Binding a cyanobacterial nucleotidyltransferase

How does a small protein hold a surface that mixes oily helical side chains with charged residues and polar loops? Covering hydrophobic groups can pay, but polar groups stripped of water need new partners. That is the problem posed by our target, a nucleotidyltransferase family protein from Cyanophyceae. Every structure and binding outcome here is a computer prediction, not a measurement.

Target sequence: MGVLVSSKSDIFEQLKAHWEMLEGYGVRRCGLFGSFRRDEATPESDIDLLVVFEPELKTFMNYMDLYFFFEELFGRKIDMVTPESLSPIFGHRILEEVEYLDFV

Starting binder, 74 residues: QTFESLSPAQQRRYRRVFREYIERAERILDEFVANGLITQEQADEILERYIELIEAGDPDRNPQLVYVLIEEAQ

Here is the predicted structure of the unmutated complex.
Amino acid sequence: MGVLVSSKSDIFEQLKAHWEMLEGYGVRRCGLFGSFRRDEATPESDIDLLVVFEPELKTFMNYMDLYFFFEELFGRKIDMVTPESLSPIFGHRILEEVEYLDFV
Amino acid sequence: QTFESLSPAQQRRYRRVFREYIERAERILDEFVANGLITQEQADEILERYIELIEAGDPDRNPQLVYVLIEEAQ
């Protein structure tokens, strides 16, 4: 089983704790949306992440390695999107809701 | 790097994720058909395109991509 998370704060703590690993996969920014962002998560909730890759590191291998890293870390289903995969019409809600990890 | 360059174990993990993504894509398409927003024939075509993109190794293959394909079919 992965680490126990129940809140938005728990997710951000894990993202920060593993940030060097995320950067190694090419992550420039990482944001949270969905039930964890809205403080509505249950033990069965997916973890919904928006990932911004450095353009030259946005590769098949890095995407999948990052996906498996998150899946193993959290022990839960991962919904991992990139801004490039979002519909201009249907995807704006994700962009309006997303809260990015802030190191400051 | 490509799917073919992965070890057999990694290929099996990758295929599991493919199946999960395809199932999620099917649920999205089923909802659009049920609401009369696309026809079943359109949904079948979109799903086929989505599977082709997954198999080609597109890094943007999250099921949200189905919404883009629906828009293109409009």
């Amino acid at each position: 089983m992965g680490v126990l998370v129940s809140s938005k704060s728990d997710i951000f703590e894990q993202l920060k704790a593993h940030w060097e690993m995320l950067e190694g996969y090419g992550v420039r920014r990482c944001g949270l949306f969905g039930s964890f962002r809205r403080d509505e998560a249950t033990p069965e909730s997916d973890i919904d992440l928006l990932v911004v890759f450095e353009p030259e590191l946005k590769t098949f291998m890095n995407y999948m390695d990052l996906y498996f890293f998150f899946e193993e870390l959290f022990g839960r289903k991962i919904d991992m999107v990139t801004p490039e995969s979002l519909s201009p019409i249907f995807g704006h809600r994700i962009l309006e809701e997303v809260e990015y990890l802030d190191f400051v | 790097q490509t799917f073919e360059s992965l070890s057999p174990a990694q290929q099996r993990r990758y295929r599991r994720v493919f199946r999960e993504y395809i199932e999620r894509a099917e649920r999205i398409l089923d909802e659009f058909v049920a609401n009369g927003l696309i026809t079943q024939e359109q949904a079948d075509e979109i799903l086929e395109r989505y599977i082709e993109l997954i198999e080609a190794g597109d890094p943007d293959r999250n099921p949200q991509l189905v919404y883009v394909l629906i828009e293109e079919a409009q």

In the starting model, the binder's first helix lies against the target's helical stretch from Phe60 to Glu71, while a loop and the third helix reach the region from Asp79 to Ile94. Each trial makes substitutions in the binder and is compared with the template, the best design so far.

Q: Would phenylalanine in place of Tyr21, in the first helix, tighten or loosen the predicted grip?

A: Neither, likely. The ring still rests against target Tyr67 but loses its hydrogen bond to target Tyr63, while binder Phe18 picks up target Met64. The hydroxyl seems dispensable, and the template stays.

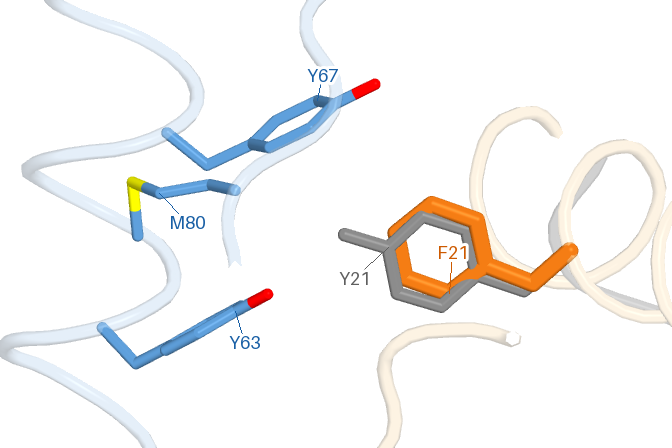
Phenylalanine in place of Tyr21 near target Tyr63, Tyr67 and Met80, with the old side chain gray, the new one orange and target residues blue. Here and below, any dashes link polar atoms that lie close in one sampled model; the discussion ignores those that don't recur across predictions.

Q: With alanine in place of Val68 and proline in place of Glu71, both in the third helix, is the binder a stronger or weaker candidate?

A: Weaker, the prediction says. Valine touched target Ser87, and glutamate hydrogen-bonded to it while lying against target Ile89. The variant cannot be placed reliably, and this trial cannot divide the blame.

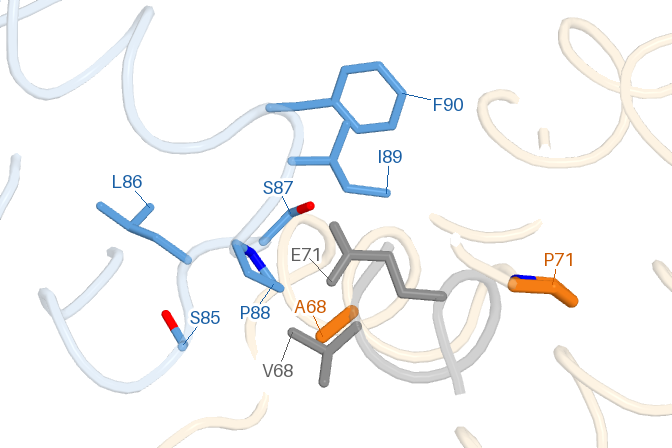
Alanine in place of Val68 and proline in place of Glu71, with target Ser85 through Phe90.

Q: If the template acquires tyrosine in place of Leu65, in the third helix, which way does predicted binding move?

A: Upward, most likely. Leucine only grazed target Ser85, whereas the larger ring settles against it. Binder Asn62 shifts its hydrogen bonding from target Asp79 and the Met80 backbone to Ser85, and binder Pro59 gains target Tyr63. The benefit may lie partly in this rearrangement. Tyr65 joins the template.

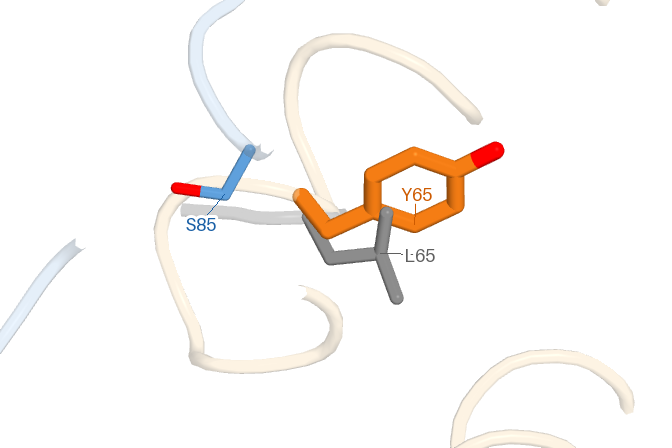
Tyrosine in place of Leu65, beside target Ser85.

Q: Is predicted binding gained or reduced with only proline in place of Glu71?

A: Reduced, greatly. The hydrogen bond to target Ser87 goes, along with packing against target Ile89 and Phe90. Proline offers no polar group to replace the carboxylate and may also distort the helix.

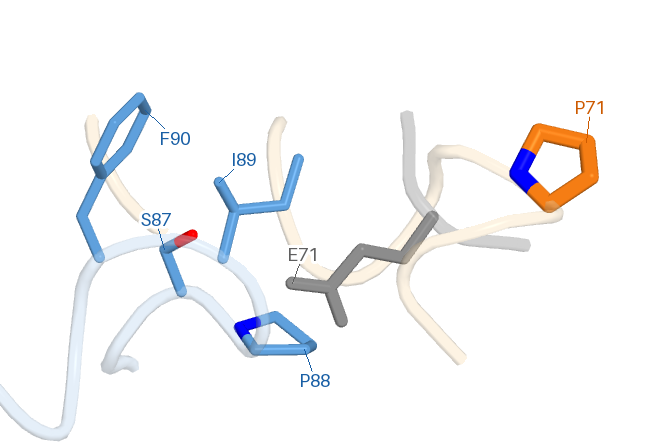
Proline in place of Glu71, with target Ser87, Ile89 and Phe90.

Q: For tighter binding, is it worth synthesizing arginine in place of Gln64, in the third helix, together with aspartate in place of Glu71?

A: No, it is predicted to bind worse. On the target, arginine gains Phe33 and a salt bridge to Asp79 and keeps Ile94, but leaves Val81 and Leu86. The shorter aspartate keeps Ser87 and Ile89 but loses Phe90. Binder Asn62 also reverts to its earlier partners. Either substitution could be responsible.

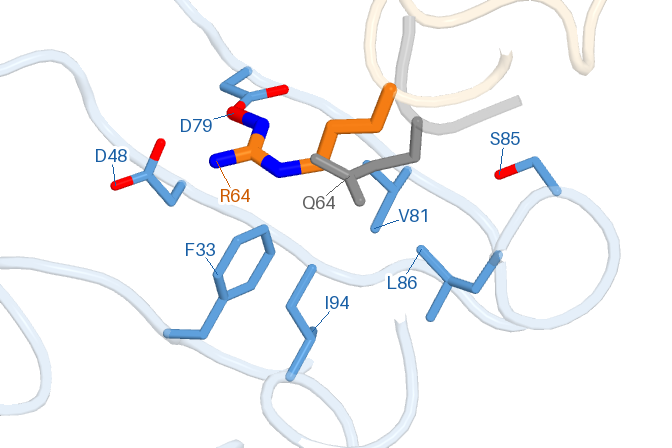
Arginine in place of Gln64, with target Phe33, Asp79, Val81, Leu86 and Ile94.

Q: Would leucine in place of Gln64 tighten or loosen the modelled grip?

A: Loosen it. Glutamine spans target Val81, Leu86 and Ile94, and leucine retains only Val81. Hydrophobic character apparently does not suffice without the shape to reach across this patch.

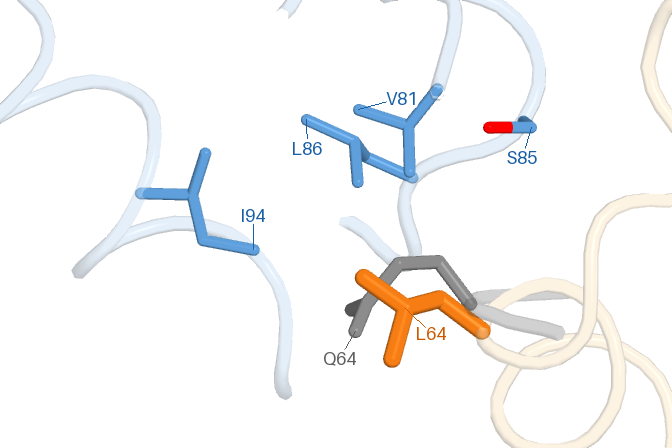
Leucine in place of Gln64, with target Val81, Leu86 and Ile94.

Q: Does asparagine in place of Val68 make a stronger or weaker candidate?

A: Stronger, by prediction. It preserves the contact with target Ser87 and adds a hydrogen bond to the backbone of target Ser85, although binder Tyr65 eases away from that residue. An amide can satisfy exposed loop backbone as valine cannot, which plausibly explains the gain. Asn68 is carried forward.

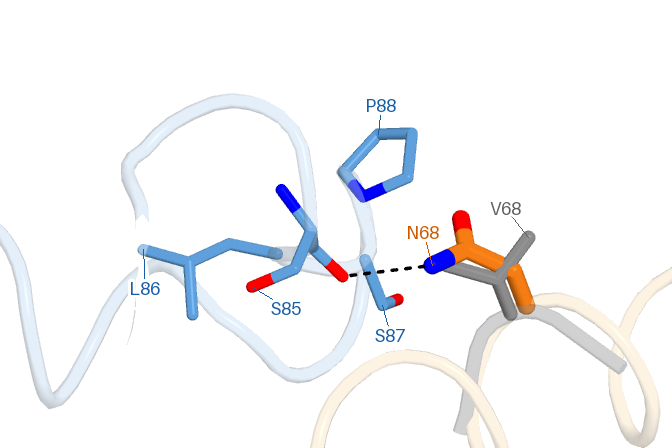
Asparagine in place of Val68, with target Ser85 through Pro88.

Q: Suppose the template takes histidine in place of Tyr21. Where does computed binding go?

A: Downward, most likely. Histidine keeps the hydrogen bond to target Tyr63 but loses the packing against both Tyr63 and Tyr67. A new salt bridge from binder Arg24 to target Asp46 does not rescue it. Ring contact seems to matter more here than hydrogen bonding.

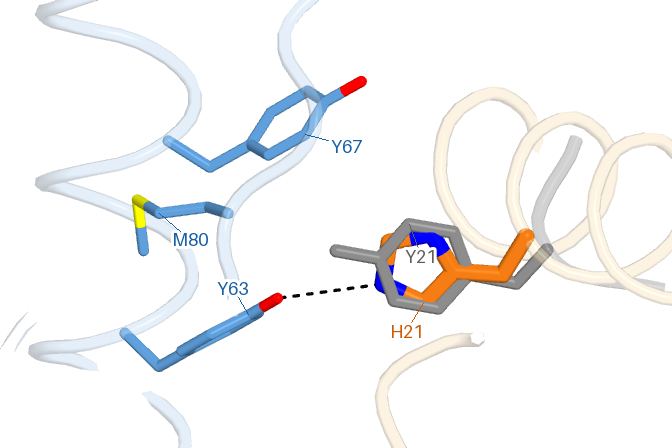
Histidine in place of Tyr21, with target Tyr63, Tyr67 and Met80.

Q: Is modelled binding gained or reduced with arginine in place of Pro59, in the binder's loop?

A: Reduced, sharply. Proline nestled against target Lys58, Thr59 and Tyr63, whereas the variant has no dependable placement. Perhaps the loop needs proline's rigidity, or a positive charge is unwelcome beside Lys58.

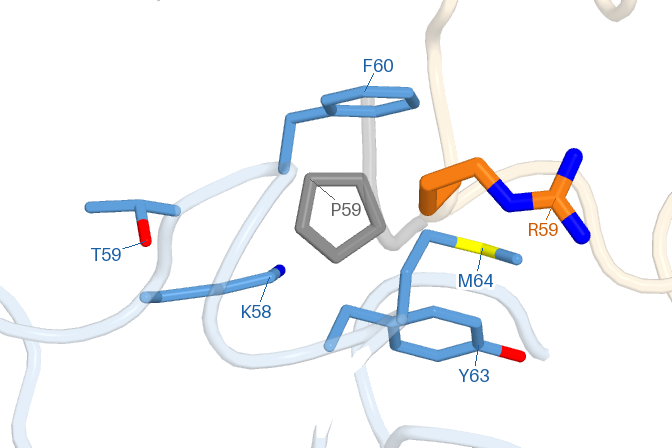
Arginine in place of Pro59, with target Lys58, Thr59, Phe60 and Tyr63.

Q: Is histidine in place of Glu71 worth making for a tighter binder?

A: No, the model expects weaker binding. Histidine still touches target Ile89 but loses Phe90 and the hydrogen bond to Ser87. Its ring seems a poor stand-in for a flexible arm ending in a carboxylate.

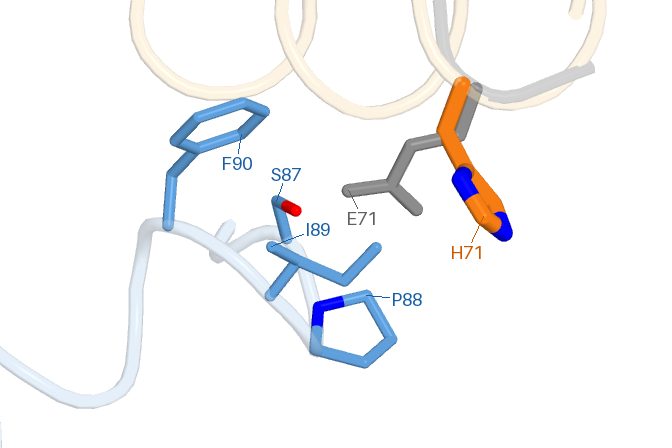
Histidine in place of Glu71, with target Ser87, Ile89 and Phe90.

Q: On the present template, would phenylalanine in place of Tyr21 tighten or loosen the predicted grip?

A: Tighten it. The hydrogen bond to target Tyr63 disappears, as does that from binder Glu20 to target Tyr67, but the ring stays against both tyrosines. The contacts do not readily explain the gain. This substitution was neutral before Tyr65 and Asn68 arrived, so context appears to matter. Phe21 enters the template.

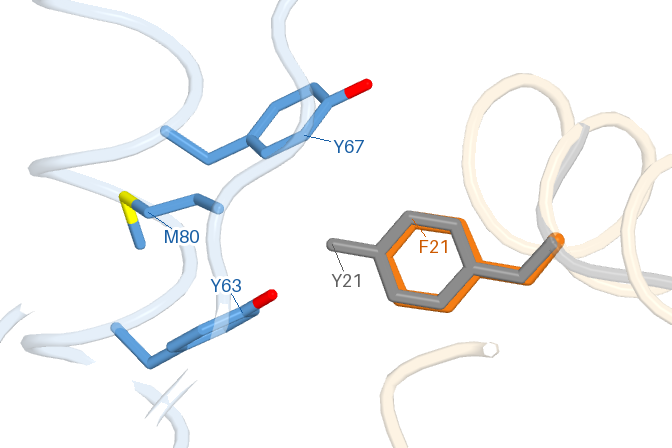
Phenylalanine in place of Tyr21, with target Tyr63, Tyr67 and Met80.

Q: Is a binder with serine in place of Asn68 a stronger or weaker candidate?

A: Weaker, it seems from the model. Serine merely brushes target Ser85, Leu86 and Ser87, and the backbone hydrogen bond is lost. It is polar but probably too short.

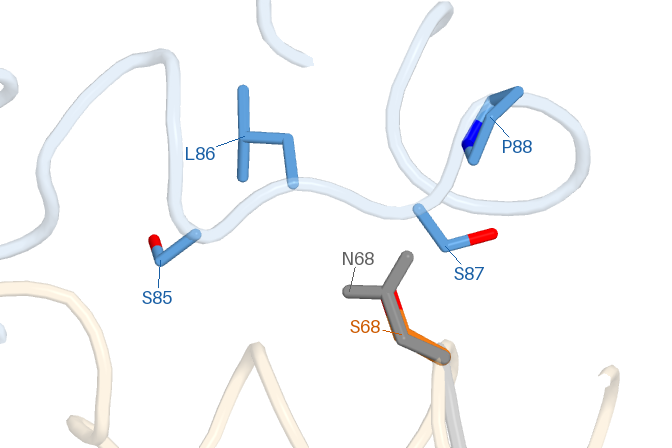
Serine in place of Asn68, with target Ser85, Leu86 and Ser87.

Q: Imagine phenylalanine in place of Arg16, in the first helix. Which way does predicted binding move?

A: Downward, and far. Arginine formed a salt bridge with the target's Glu71, while phenylalanine finds no lasting partner. The charge pair likely matters, especially with the binder's negative Glu20 close to that same glutamate.

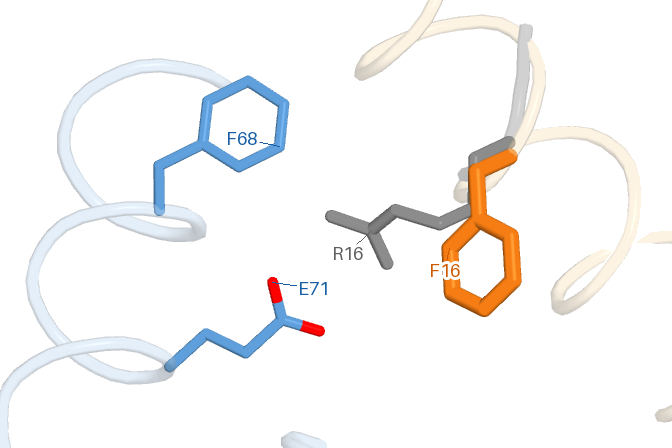
Phenylalanine in place of Arg16, with target Phe68 and Glu71.

Q: Is computed binding gained or reduced with alanine in place of Glu55, in the second helix, and phenylalanine in place of Gln64?

A: Gained. Position 55 has no stable target contact before or after. Phenylalanine keeps target Val81 and Ile94, leaves Leu86, and adds Phe33, Asp79 and Phe90. Binder Glu71 gains a hydrogen bond to the Phe90 backbone, while binder Phe32 loses Phe90 and binder Arg24 releases the backbone of target Ile78. A broad ring plausibly suits this largely hydrophobic patch, but neither substitution is tested alone. Both enter the template.

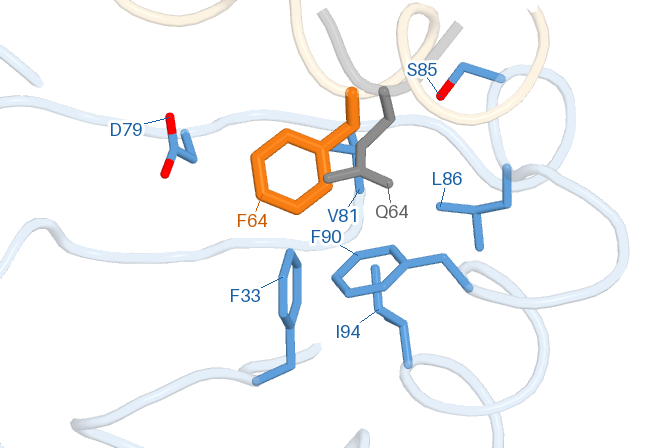
Phenylalanine in place of Gln64, with target Phe33, Asp79, Val81, Phe90 and Ile94.

Q: Would tryptophan in place of Glu71 be worth synthesizing for a tighter hold?

A: No, its predicted binding is far worse. Glutamate now hydrogen-bonds to target Ser87 and the backbone of Ile89 and Phe90. Tryptophan only leans on Ile89, and bulk apparently cannot replace that polar network.

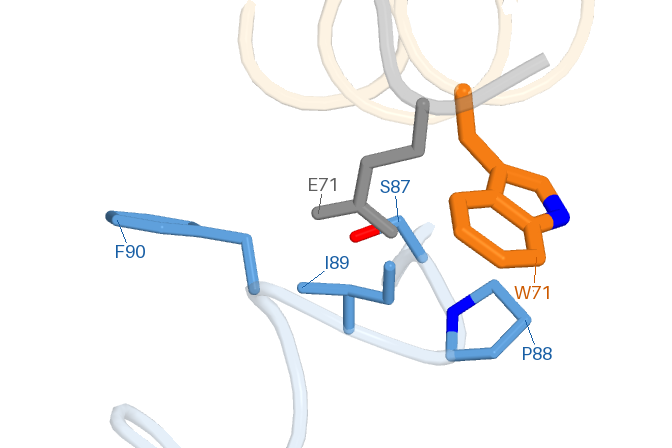
Tryptophan in place of Glu71, with target Ser87, Ile89 and Phe90.

Q: Would asparagine in place of Glu71 tighten or loosen the expected grip?

A: Loosen it considerably. Shorter and uncharged, it loses those hydrogen bonds and scarcely reaches target Ile89. Binder Phe64 also loses target Phe90, among other shifts. Polarity alone seems insufficient.

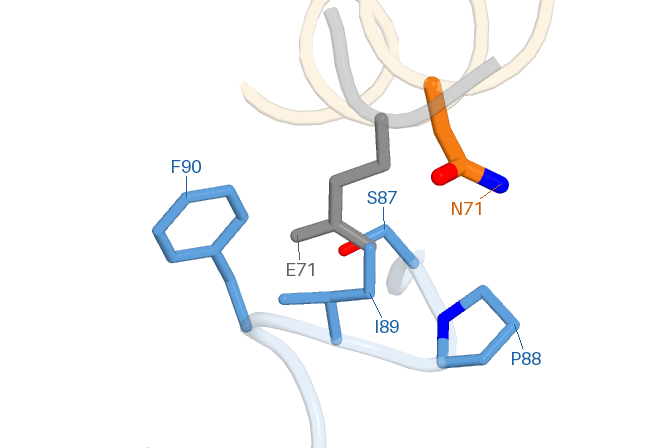
Asparagine in place of Glu71, with target Ser87, Ile89 and Phe90.

Q: Does proline in place of Tyr65 give a stronger or weaker candidate?

A: Much weaker, in the prediction. Tyrosine by now only skims target Ser85, so losing that contact explains little. The whole binder shifts, and its Phe21 trades target Tyr67 for Phe60. Proline may disturb the helix that positions the neighboring contacts.

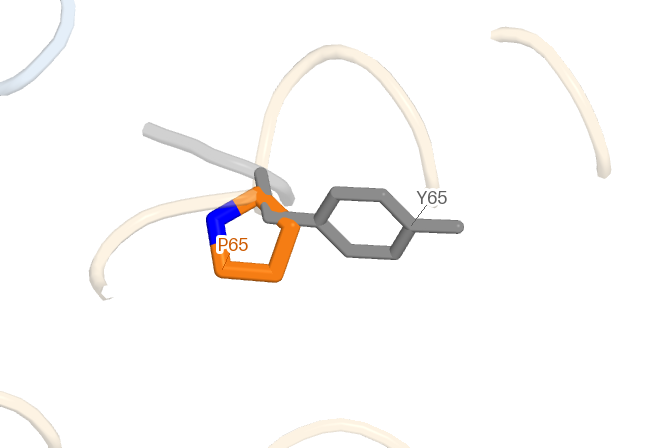
Proline in place of Tyr65, with the old binder laid onto the new pose and no target residue close enough to draw.

Q: If the template acquires tyrosine in place of Phe21 and threonine in place of Asn68, which way does modelled binding move?

A: Downward, steeply. Tyrosine regains the hydrogen bond to target Tyr63 but loses the packing against Tyr63 and Tyr67. Threonine still touches target Ser87 and bonds to its backbone instead of that of Ser85. Each substitution undoes an earlier gain, though their shares cannot be separated.

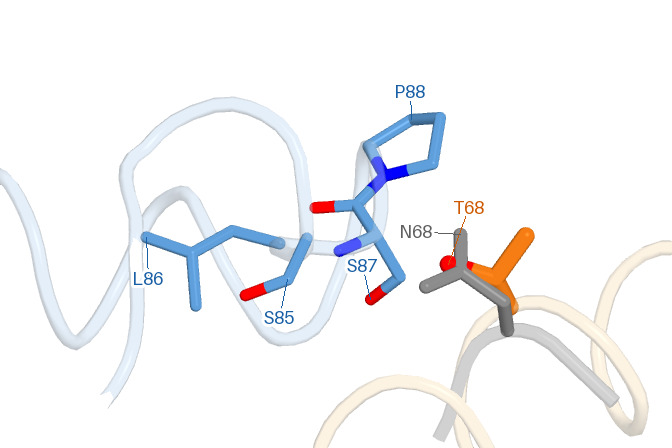
Threonine in place of Asn68, with target Ser85 through Pro88.

The best design carries Phe21, Ala55, Phe64, Tyr65 and Asn68. It is predicted to bind far better than the starting binder, and its interface is modelled with confidence.

Final sequence: QTFESLSPAQQRRYRRVFREFIERAERILDEFVANGLITQEQADEILERYIELIAAGDPDRNPFYVYNLIEEAQ

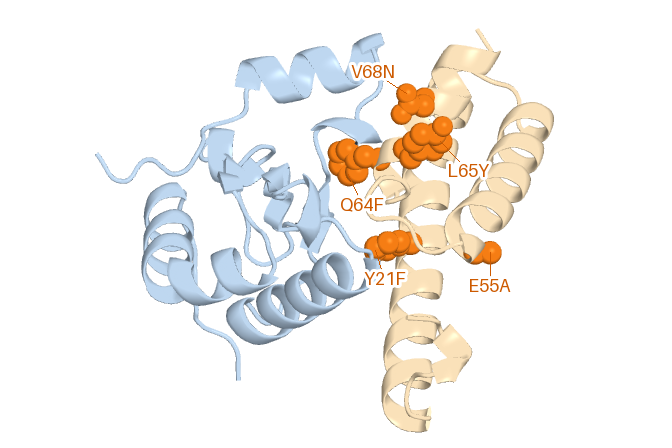
The final complex, with the target pale blue, the binder pale orange and side chains that differ from the start as orange spheres.

So what does this target want? Along its helical face, the predictions favor phenylalanine at binder position 21 against target Tyr63 and Tyr67, arginine at 16 opposite the target's Glu71, and proline at 59 beside target Lys58 and Tyr63. Binder Tyr14 and Val17, never varied, cover the hydrophobic surface around target Met64 and Phe68.

From the third helix, they favor a broad aromatic ring at 64, tested only alongside Ala55, for the patch around target Phe33, Val81, Phe90 and Ile94, and tyrosine at 65. The target's loop and the adjoining helix, from Ser85 to Phe90, call for polar side chains of suitable reach: asparagine at binder position 68 and, above all, glutamate at 71, where every variant tried fares worse. The predictions argue against proline in the third helix, against shortening these polar side chains, and against trading a salt bridge or the glutamate's hydrogen bonds for aromatic bulk.